# A nanobody against an archaeal tRNA methyltransferase

The surface covered by this nanobody lay on tRNA (pseudouridine(54)-N(1))-methyltransferase from *Methanospirillum hungatei* JF-1. It was a patch of short helices and loops, with acidic side chains scattered among hydrophobic and basic ones.

Target sequence: MTSFTVIGHTACTDASFPLDDLPGKGGRMDLLCRAVASSLFLSHGIREDTTCDIMLLGQPHPGRIIRFDGSALRSLSPDERNIASSIKRALAIPAGKTFREAGPGLLTRKGTLADQLSEKHYAVLDESGVDIRKVATEELPDAFLLSDNRNFSDDEMELIRDIPKYSLGPAIVHADHAIVLILNEIDRRRSGWI

Starting nanobody: QVQLVETGGGLVQPGGSLRLSCTASGFTFSDSGMRWVRQAPGKGLEWLSGITSHINLTTYADSVKGRFTISRDNAKNTLYLQMNSLQPDDTAVYFCAAYVPDPSSSPRGYDLKPYWGQGTQVTVSS

All structures and binding effects here were computed rather than measured, and may be mistaken. Numbering runs sequentially along each chain, without an antibody scheme.

Initially, the binder's CDR2 loop hydrogen-bonded to target Glu158, Arg161 and Asp162 and touched the helix around Leu117. CDR3 covered target Asp162 to Pro164, while framework Trp47 met target His121. Each design was compared with the parent sequence, meaning the best one so far.

## Around target Glu158 to Pro164

The first substitution, p.Thr52Leu, replaced a CDR2 threonine that grazed target Asp162. The modelled interface improved slightly, and leucine was carried forward. It brushed target Leu159 and Asp162, perhaps adding a little hydrophobic contact. Binder Arg35 gained a hydrogen bond to target His121, while binder Thr59 lost one to the target's Leu117 backbone.

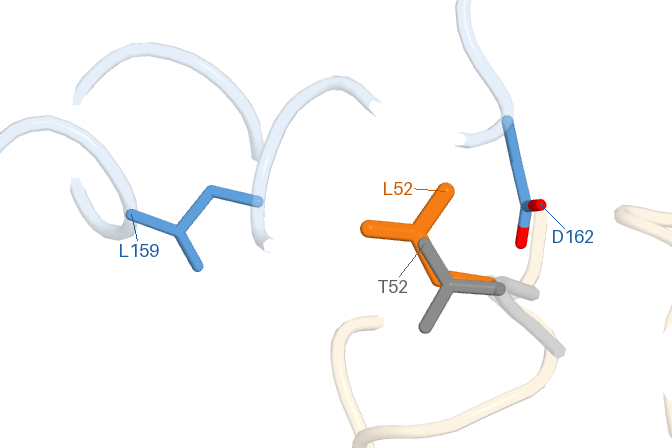
The p.Thr52Leu site, with the old side chain gray, the new one orange, and target Leu159 and Asp162 blue. Each close-up shows one of several predicted models, with close polar atoms joined by dashes; a bond that most other predictions lack is treated as absent in the text.

Nearby, p.His54Ser shortened a side chain resting against target Glu158 and Arg161. It was predicted to be neutral and was not kept. Serine touched Glu158 and hydrogen-bonded to its backbone, which may have offset the missing ring.

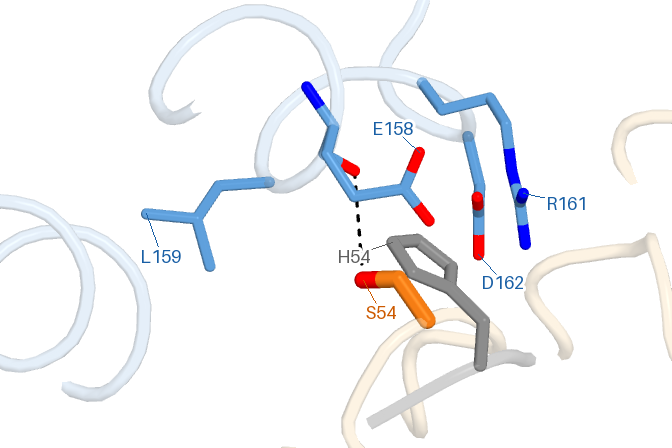
Substitution p.His54Ser beside target Glu158, Leu159, Arg161 and Asp162.

In CDR3, p.Tyr99Thr removed a ring lying against target Pro164. The modelled interaction probably got weaker, so tyrosine stayed. Threonine only skimmed target Asp162 and Pro164, apparently too short to replace the aromatic contact.

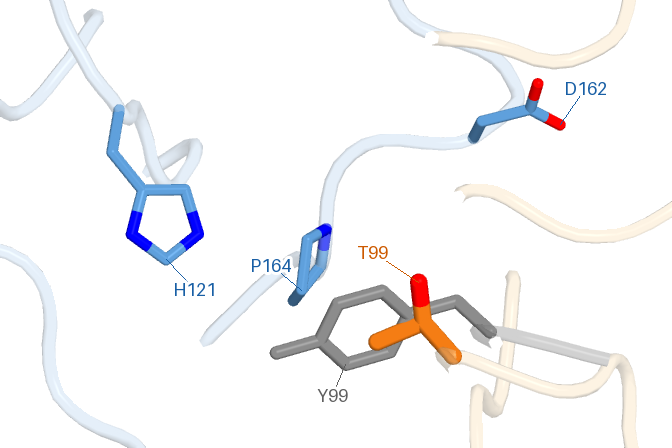
Substitution p.Tyr99Thr with target His121, Asp162 and Pro164.

With p.Gly33Phe, a ring was added to a CDR1 glycine in faint contact with target Asp162. Computed binding went down sharply. The binder could no longer be placed reliably, possibly because there was no room for so much bulk.

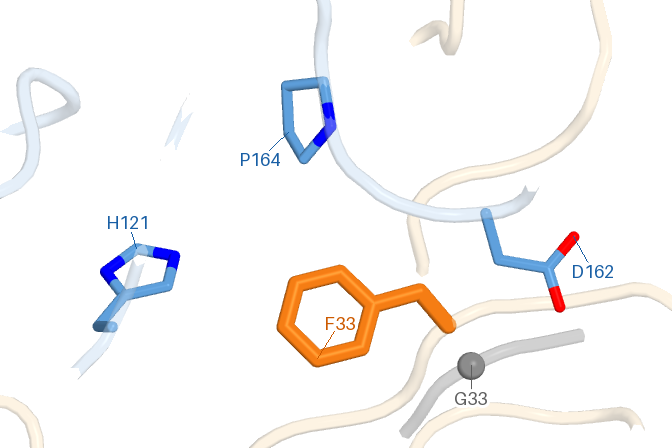
Substitution p.Gly33Phe near target His121, Asp162 and Pro164.

## The CDR3 loop and the helix at target Leu117

Another glycine, which grazed target Arg161 from CDR3, was changed by p.Gly109Phe. Computed binding went up slightly, and this became the parent sequence. The ring only brushed target Ser128, while binder Leu112 gained contact with target Pro164. These small changes offered no clear explanation.

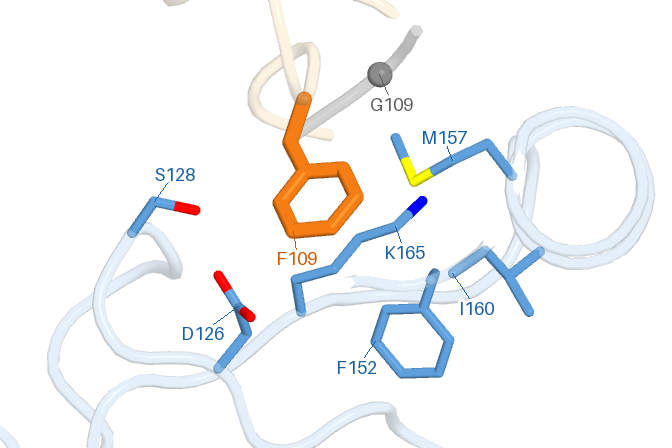
Substitution p.Gly109Phe, with the old binder overlaid on the new pose, near target Asp126, Ser128, Met157, Ile160 and Lys165.

In CDR2, p.Leu57Gly removed a side chain leaning on target Leu117. This was predicted to be strongly deleterious. No dependable binding arrangement emerged, suggesting that the leucine's hydrophobic contact, or its stiffer backbone, helped seat the loop.

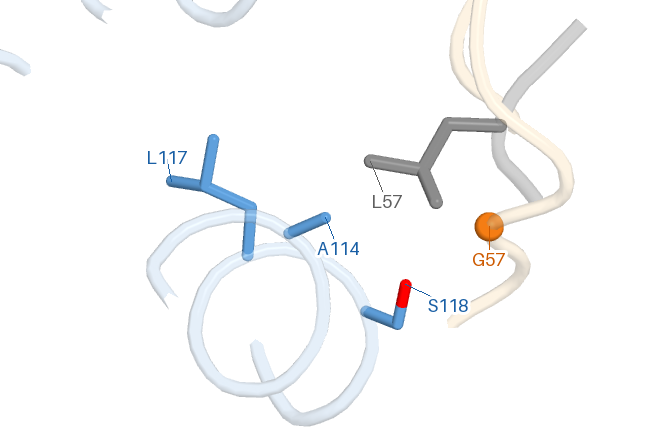
Substitution p.Leu57Gly opposite target Ala114, Leu117 and Ser118.

Next, p.Tyr110Pro replaced a CDR3 tyrosine with no persistent target contact. The modelled interaction got stronger, and proline joined the parent sequence. It lay against target Arg161, and binder Arg108 gained a salt bridge to target Asp154. Proline restricts the backbone and may have held the loop in a shape suited to this surface.

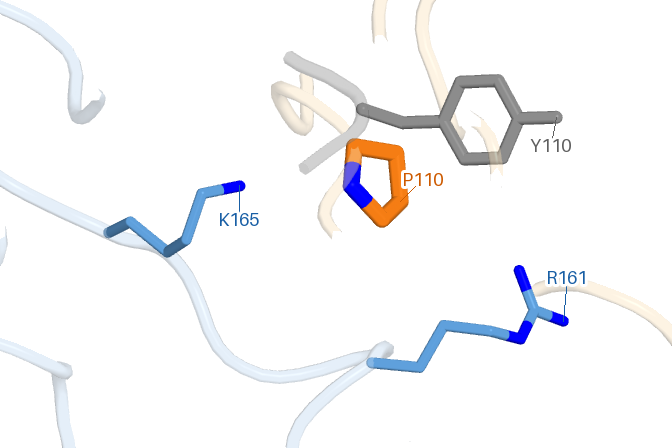
Substitution p.Tyr110Pro with target Arg161 and Lys165.

In the same loop, p.Pro107Gly exchanged a proline that just reached target Arg161. Computed binding was essentially unchanged, and proline stayed. Glycine made no lasting contact. Binder Arg108 gained salt bridges to target Asp126 and Glu127, but binder Arg35 left target His121, so gains and losses may have cancelled.

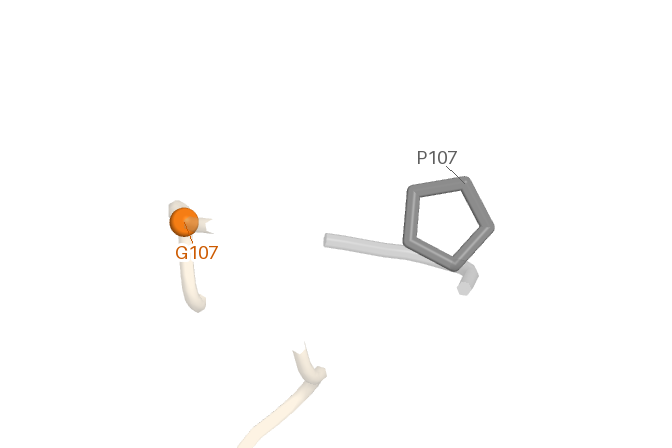
Substitution p.Pro107Gly, with the old binder overlaid on the new pose.

The reversion p.Phe109Gly removed a ring that by now nestled among target Asp126, Met157, Ile160 and Lys165. The modelled interface deteriorated. Glycine held none of those contacts, suggesting that the ring had been usefully covering a partly hydrophobic patch.

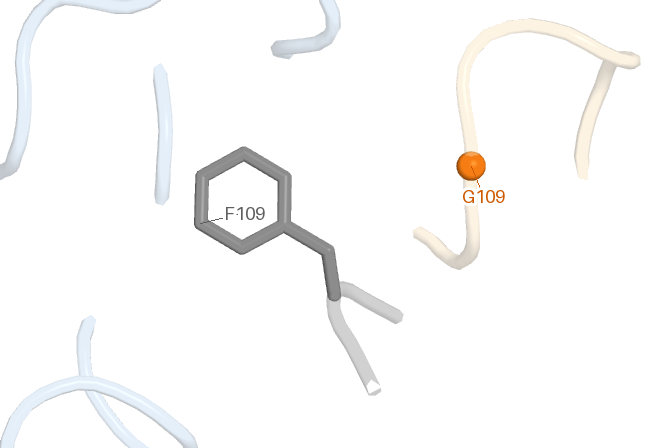
Substitution p.Phe109Gly, with the old binder superimposed on the new pose.

The design p.Phe109Tyr added a hydroxyl to that ring, amid the same target residues. It was predicted to be neutral, and phenylalanine remained. Tyrosine preserved the ring's contacts and hydrogen-bonded to target Asp126, a bond that perhaps only repaid the cost of displacing water.

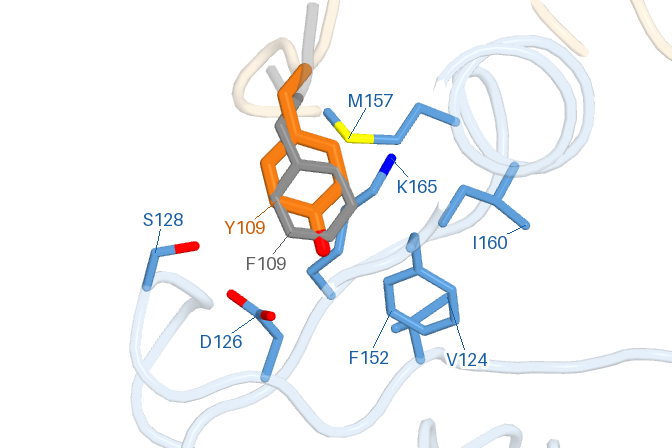
Substitution p.Phe109Tyr among target residues including Asp126, Met157, Ile160 and Lys165.

Back in CDR2, p.Thr59Asp put a negative charge where threonine touched target Ser118. It was expected to reduce affinity greatly. No reliable complex was obtained; repulsion from nearby target Glu119 is one possible reason.

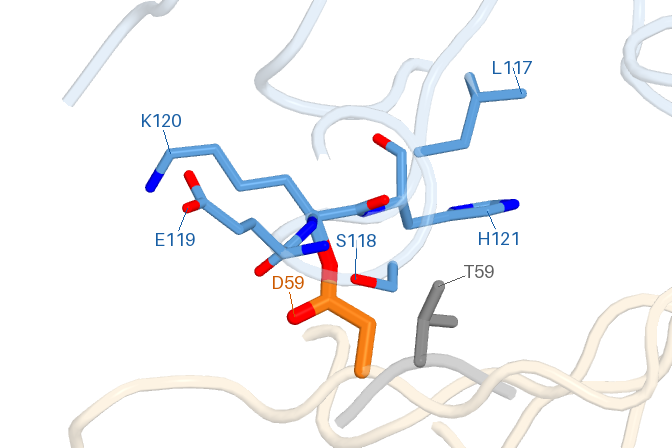
Substitution p.Thr59Asp alongside target Leu117 to His121.

## Between target Ser118 and Pro164

The CDR3 substitution p.Leu112Pro altered a residue spanning target Asp162, Ile163 and Pro164. The modelled interaction got weaker. Proline touched the same residues, but binder Arg35 lost its hold on target His121. The constrained backbone may have shifted how the binder sat.

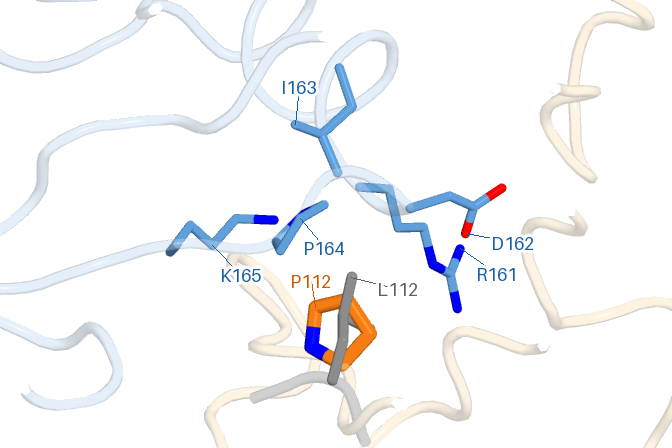
Substitution p.Leu112Pro against target Arg161 to Lys165.

In p.Thr58Asn, the outgoing CDR2 residue only skimmed target Ser118. Computed binding stayed about level, and the parent sequence was retained. Asparagine made the same marginal contact, as might be expected at the rim of an interface.

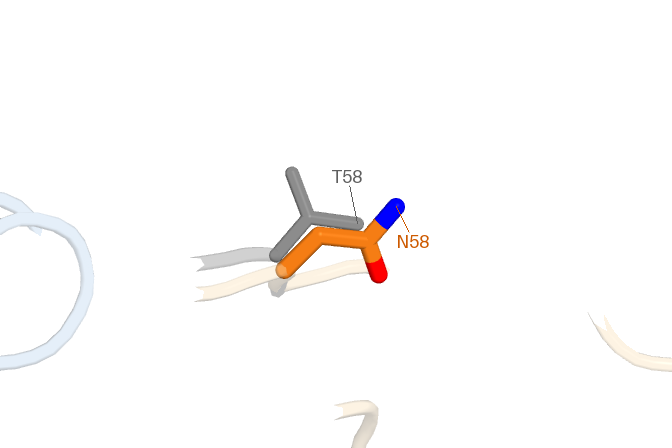
Substitution p.Thr58Asn in close-up.

The paired design p.Arg35Gln/p.Leu112Tyr changed both the CDR1 arginine hydrogen-bonded to target His121 and the leucine covering target Asp162 to Pro164. The modelled interface deteriorated severely, leaving no trustworthy placement. A lost hydrogen bond or crowding by tyrosine could have contributed, but neither substitution was tested alone.

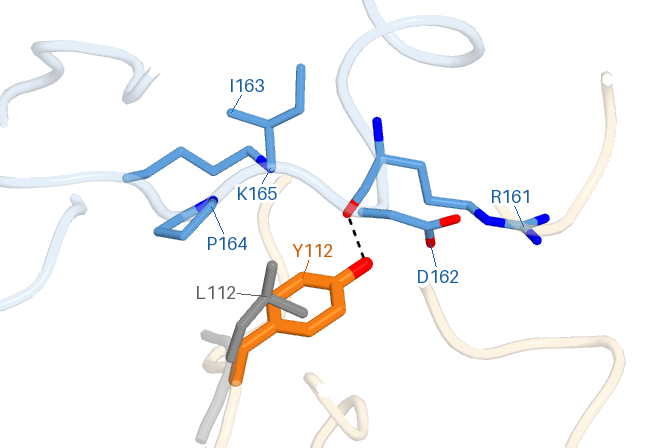
The p.Leu112Tyr half of the pair, with target Arg161 to Lys165.

## CDR3 near target Gly129 and Glu139

Another pair, p.Asp111Ile/p.Pro114Leu, replaced an aspartate grazing target Ser128 and a proline resting on target Glu139. It was expected to enhance affinity greatly, and both substitutions were carried forward. Binder Ile111 settled against target Gly129, while Leu114 kept the Glu139 contact. Binder Arg35 and Thr59 gained hydrogen bonds to the backbones of target Asp162 and Leu117, respectively. Removing a negative charge near an acidic surface may have helped, as may freeing the backbone from proline, but their effects could not be separated.

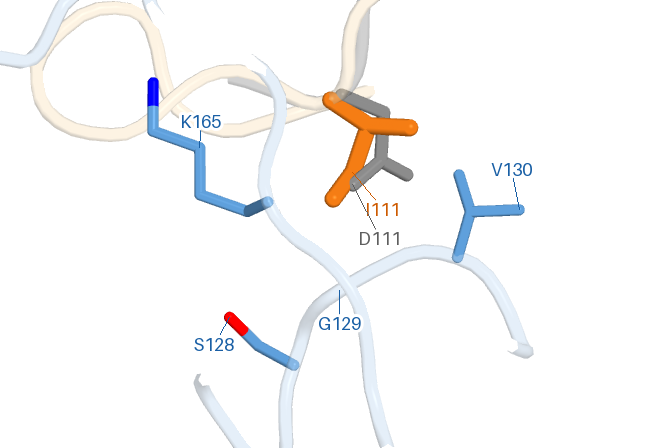
The p.Asp111Ile half of the pair, with target Ser128, Gly129, Val130 and Lys165.

On this parent sequence, p.Phe109Gly again took the ring away from target Asp126, Met157, Ile160 and Lys165. Computed binding went down. Glycine found no stable partner and binder Arg108 lost its salt bridge to target Asp154, so the ring may also have positioned its neighbor.

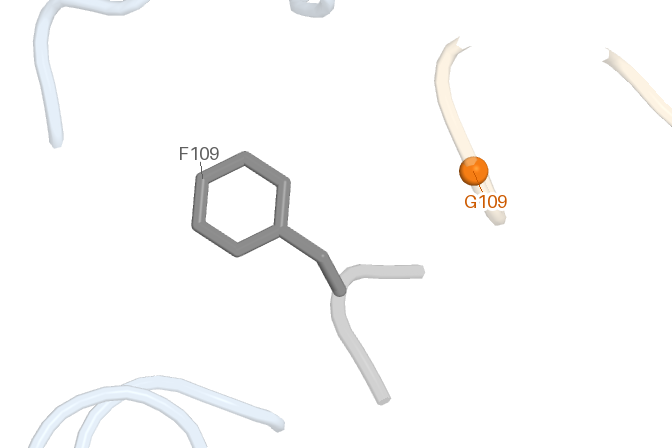
Substitution p.Phe109Gly, with the old binder laid over the new pose.

## CDR2 at target Glu158 and Ala114

The substitution p.His54Ser also returned, with histidine now hydrogen-bonded to target Arg161 and the Glu158 backbone. The modelled interaction hardly changed, and histidine stayed. Serine touched and hydrogen-bonded to Glu158, again suggesting that a small polar residue sufficed.

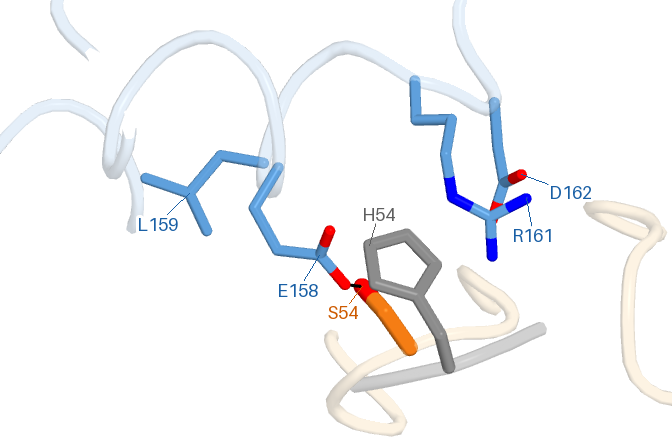
Substitution p.His54Ser near target Glu158, Leu159, Arg161 and Asp162.

Repeating p.Leu57Gly removed a leucine that now rested on target Ala114. This was predicted to be deleterious. Glycine made no sustained contact, and binder His54 lost its hydrogen bond to target Arg161. The penalty was smaller than before, perhaps because the remodelled CDR3 helped hold the binder in place.

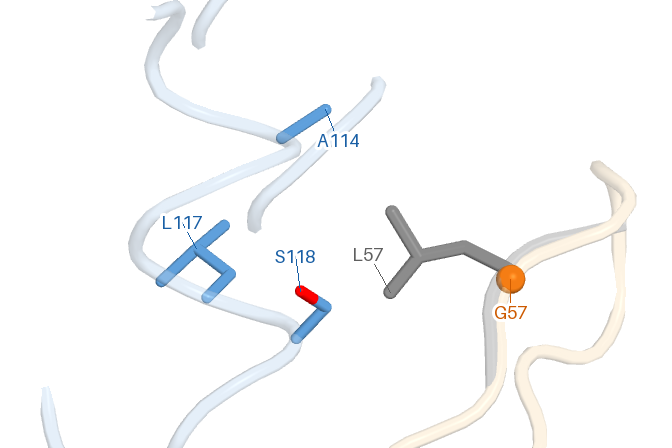
Substitution p.Leu57Gly beside target Ala114, Leu117 and Ser118.

## The whole interface

The best design carried p.Thr52Leu/p.Gly109Phe/p.Tyr110Pro/p.Asp111Ile/p.Pro114Leu. Its modelled interface was greatly improved over the start and was predicted with confidence.

Final sequence: QVQLVETGGGLVQPGGSLRLSCTASGFTFSDSGMRWVRQAPGKGLEWLSGILSHINLTTYADSVKGRFTISRDNAKNTLYLQMNSLQPDDTAVYFCAAYVPDPSSSPRFPILKLYWGQGTQVTVSS

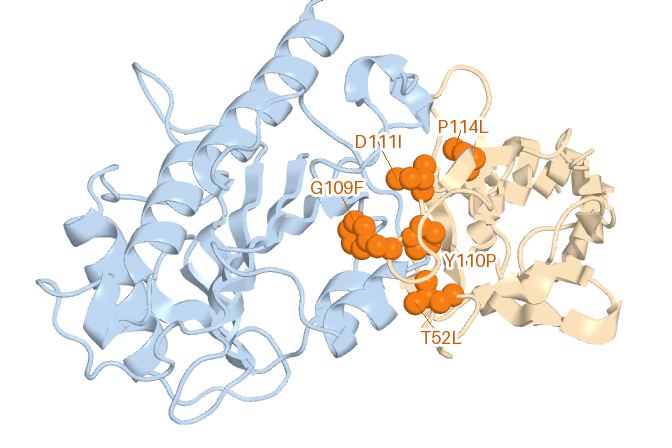
The final complex, with the target pale blue, the binder pale orange, and side chains that differ from the start as orange spheres.

Against this target, the predictions favored a largely hydrophobic contact face on CDR3. That meant an aromatic ring at binder position 109, either phenylalanine or tyrosine, over target Met157 and Ile160, with proline at 110 against target Arg161 and leucine at 112 across target Asp162 to Pro164. Binder Ile111 and Leu114 were favored as a pair, and tyrosine was probably preferable to threonine at 99.

In CDR2, they favored leucine at 57 and, slightly, at 52, while tolerating serine at 54 and asparagine at 58. Polar links completed the modelled interface, from binder Arg35 and Ser53 to target Asp162 and from binder Arg108 to target Asp154, although none was tested in isolation.

The binder changes to avoid, according to the predictions, were a bulky ring at 33, aspartate at 59, glycine at 57 or 109, proline at 112, and Gln35 combined with Tyr112.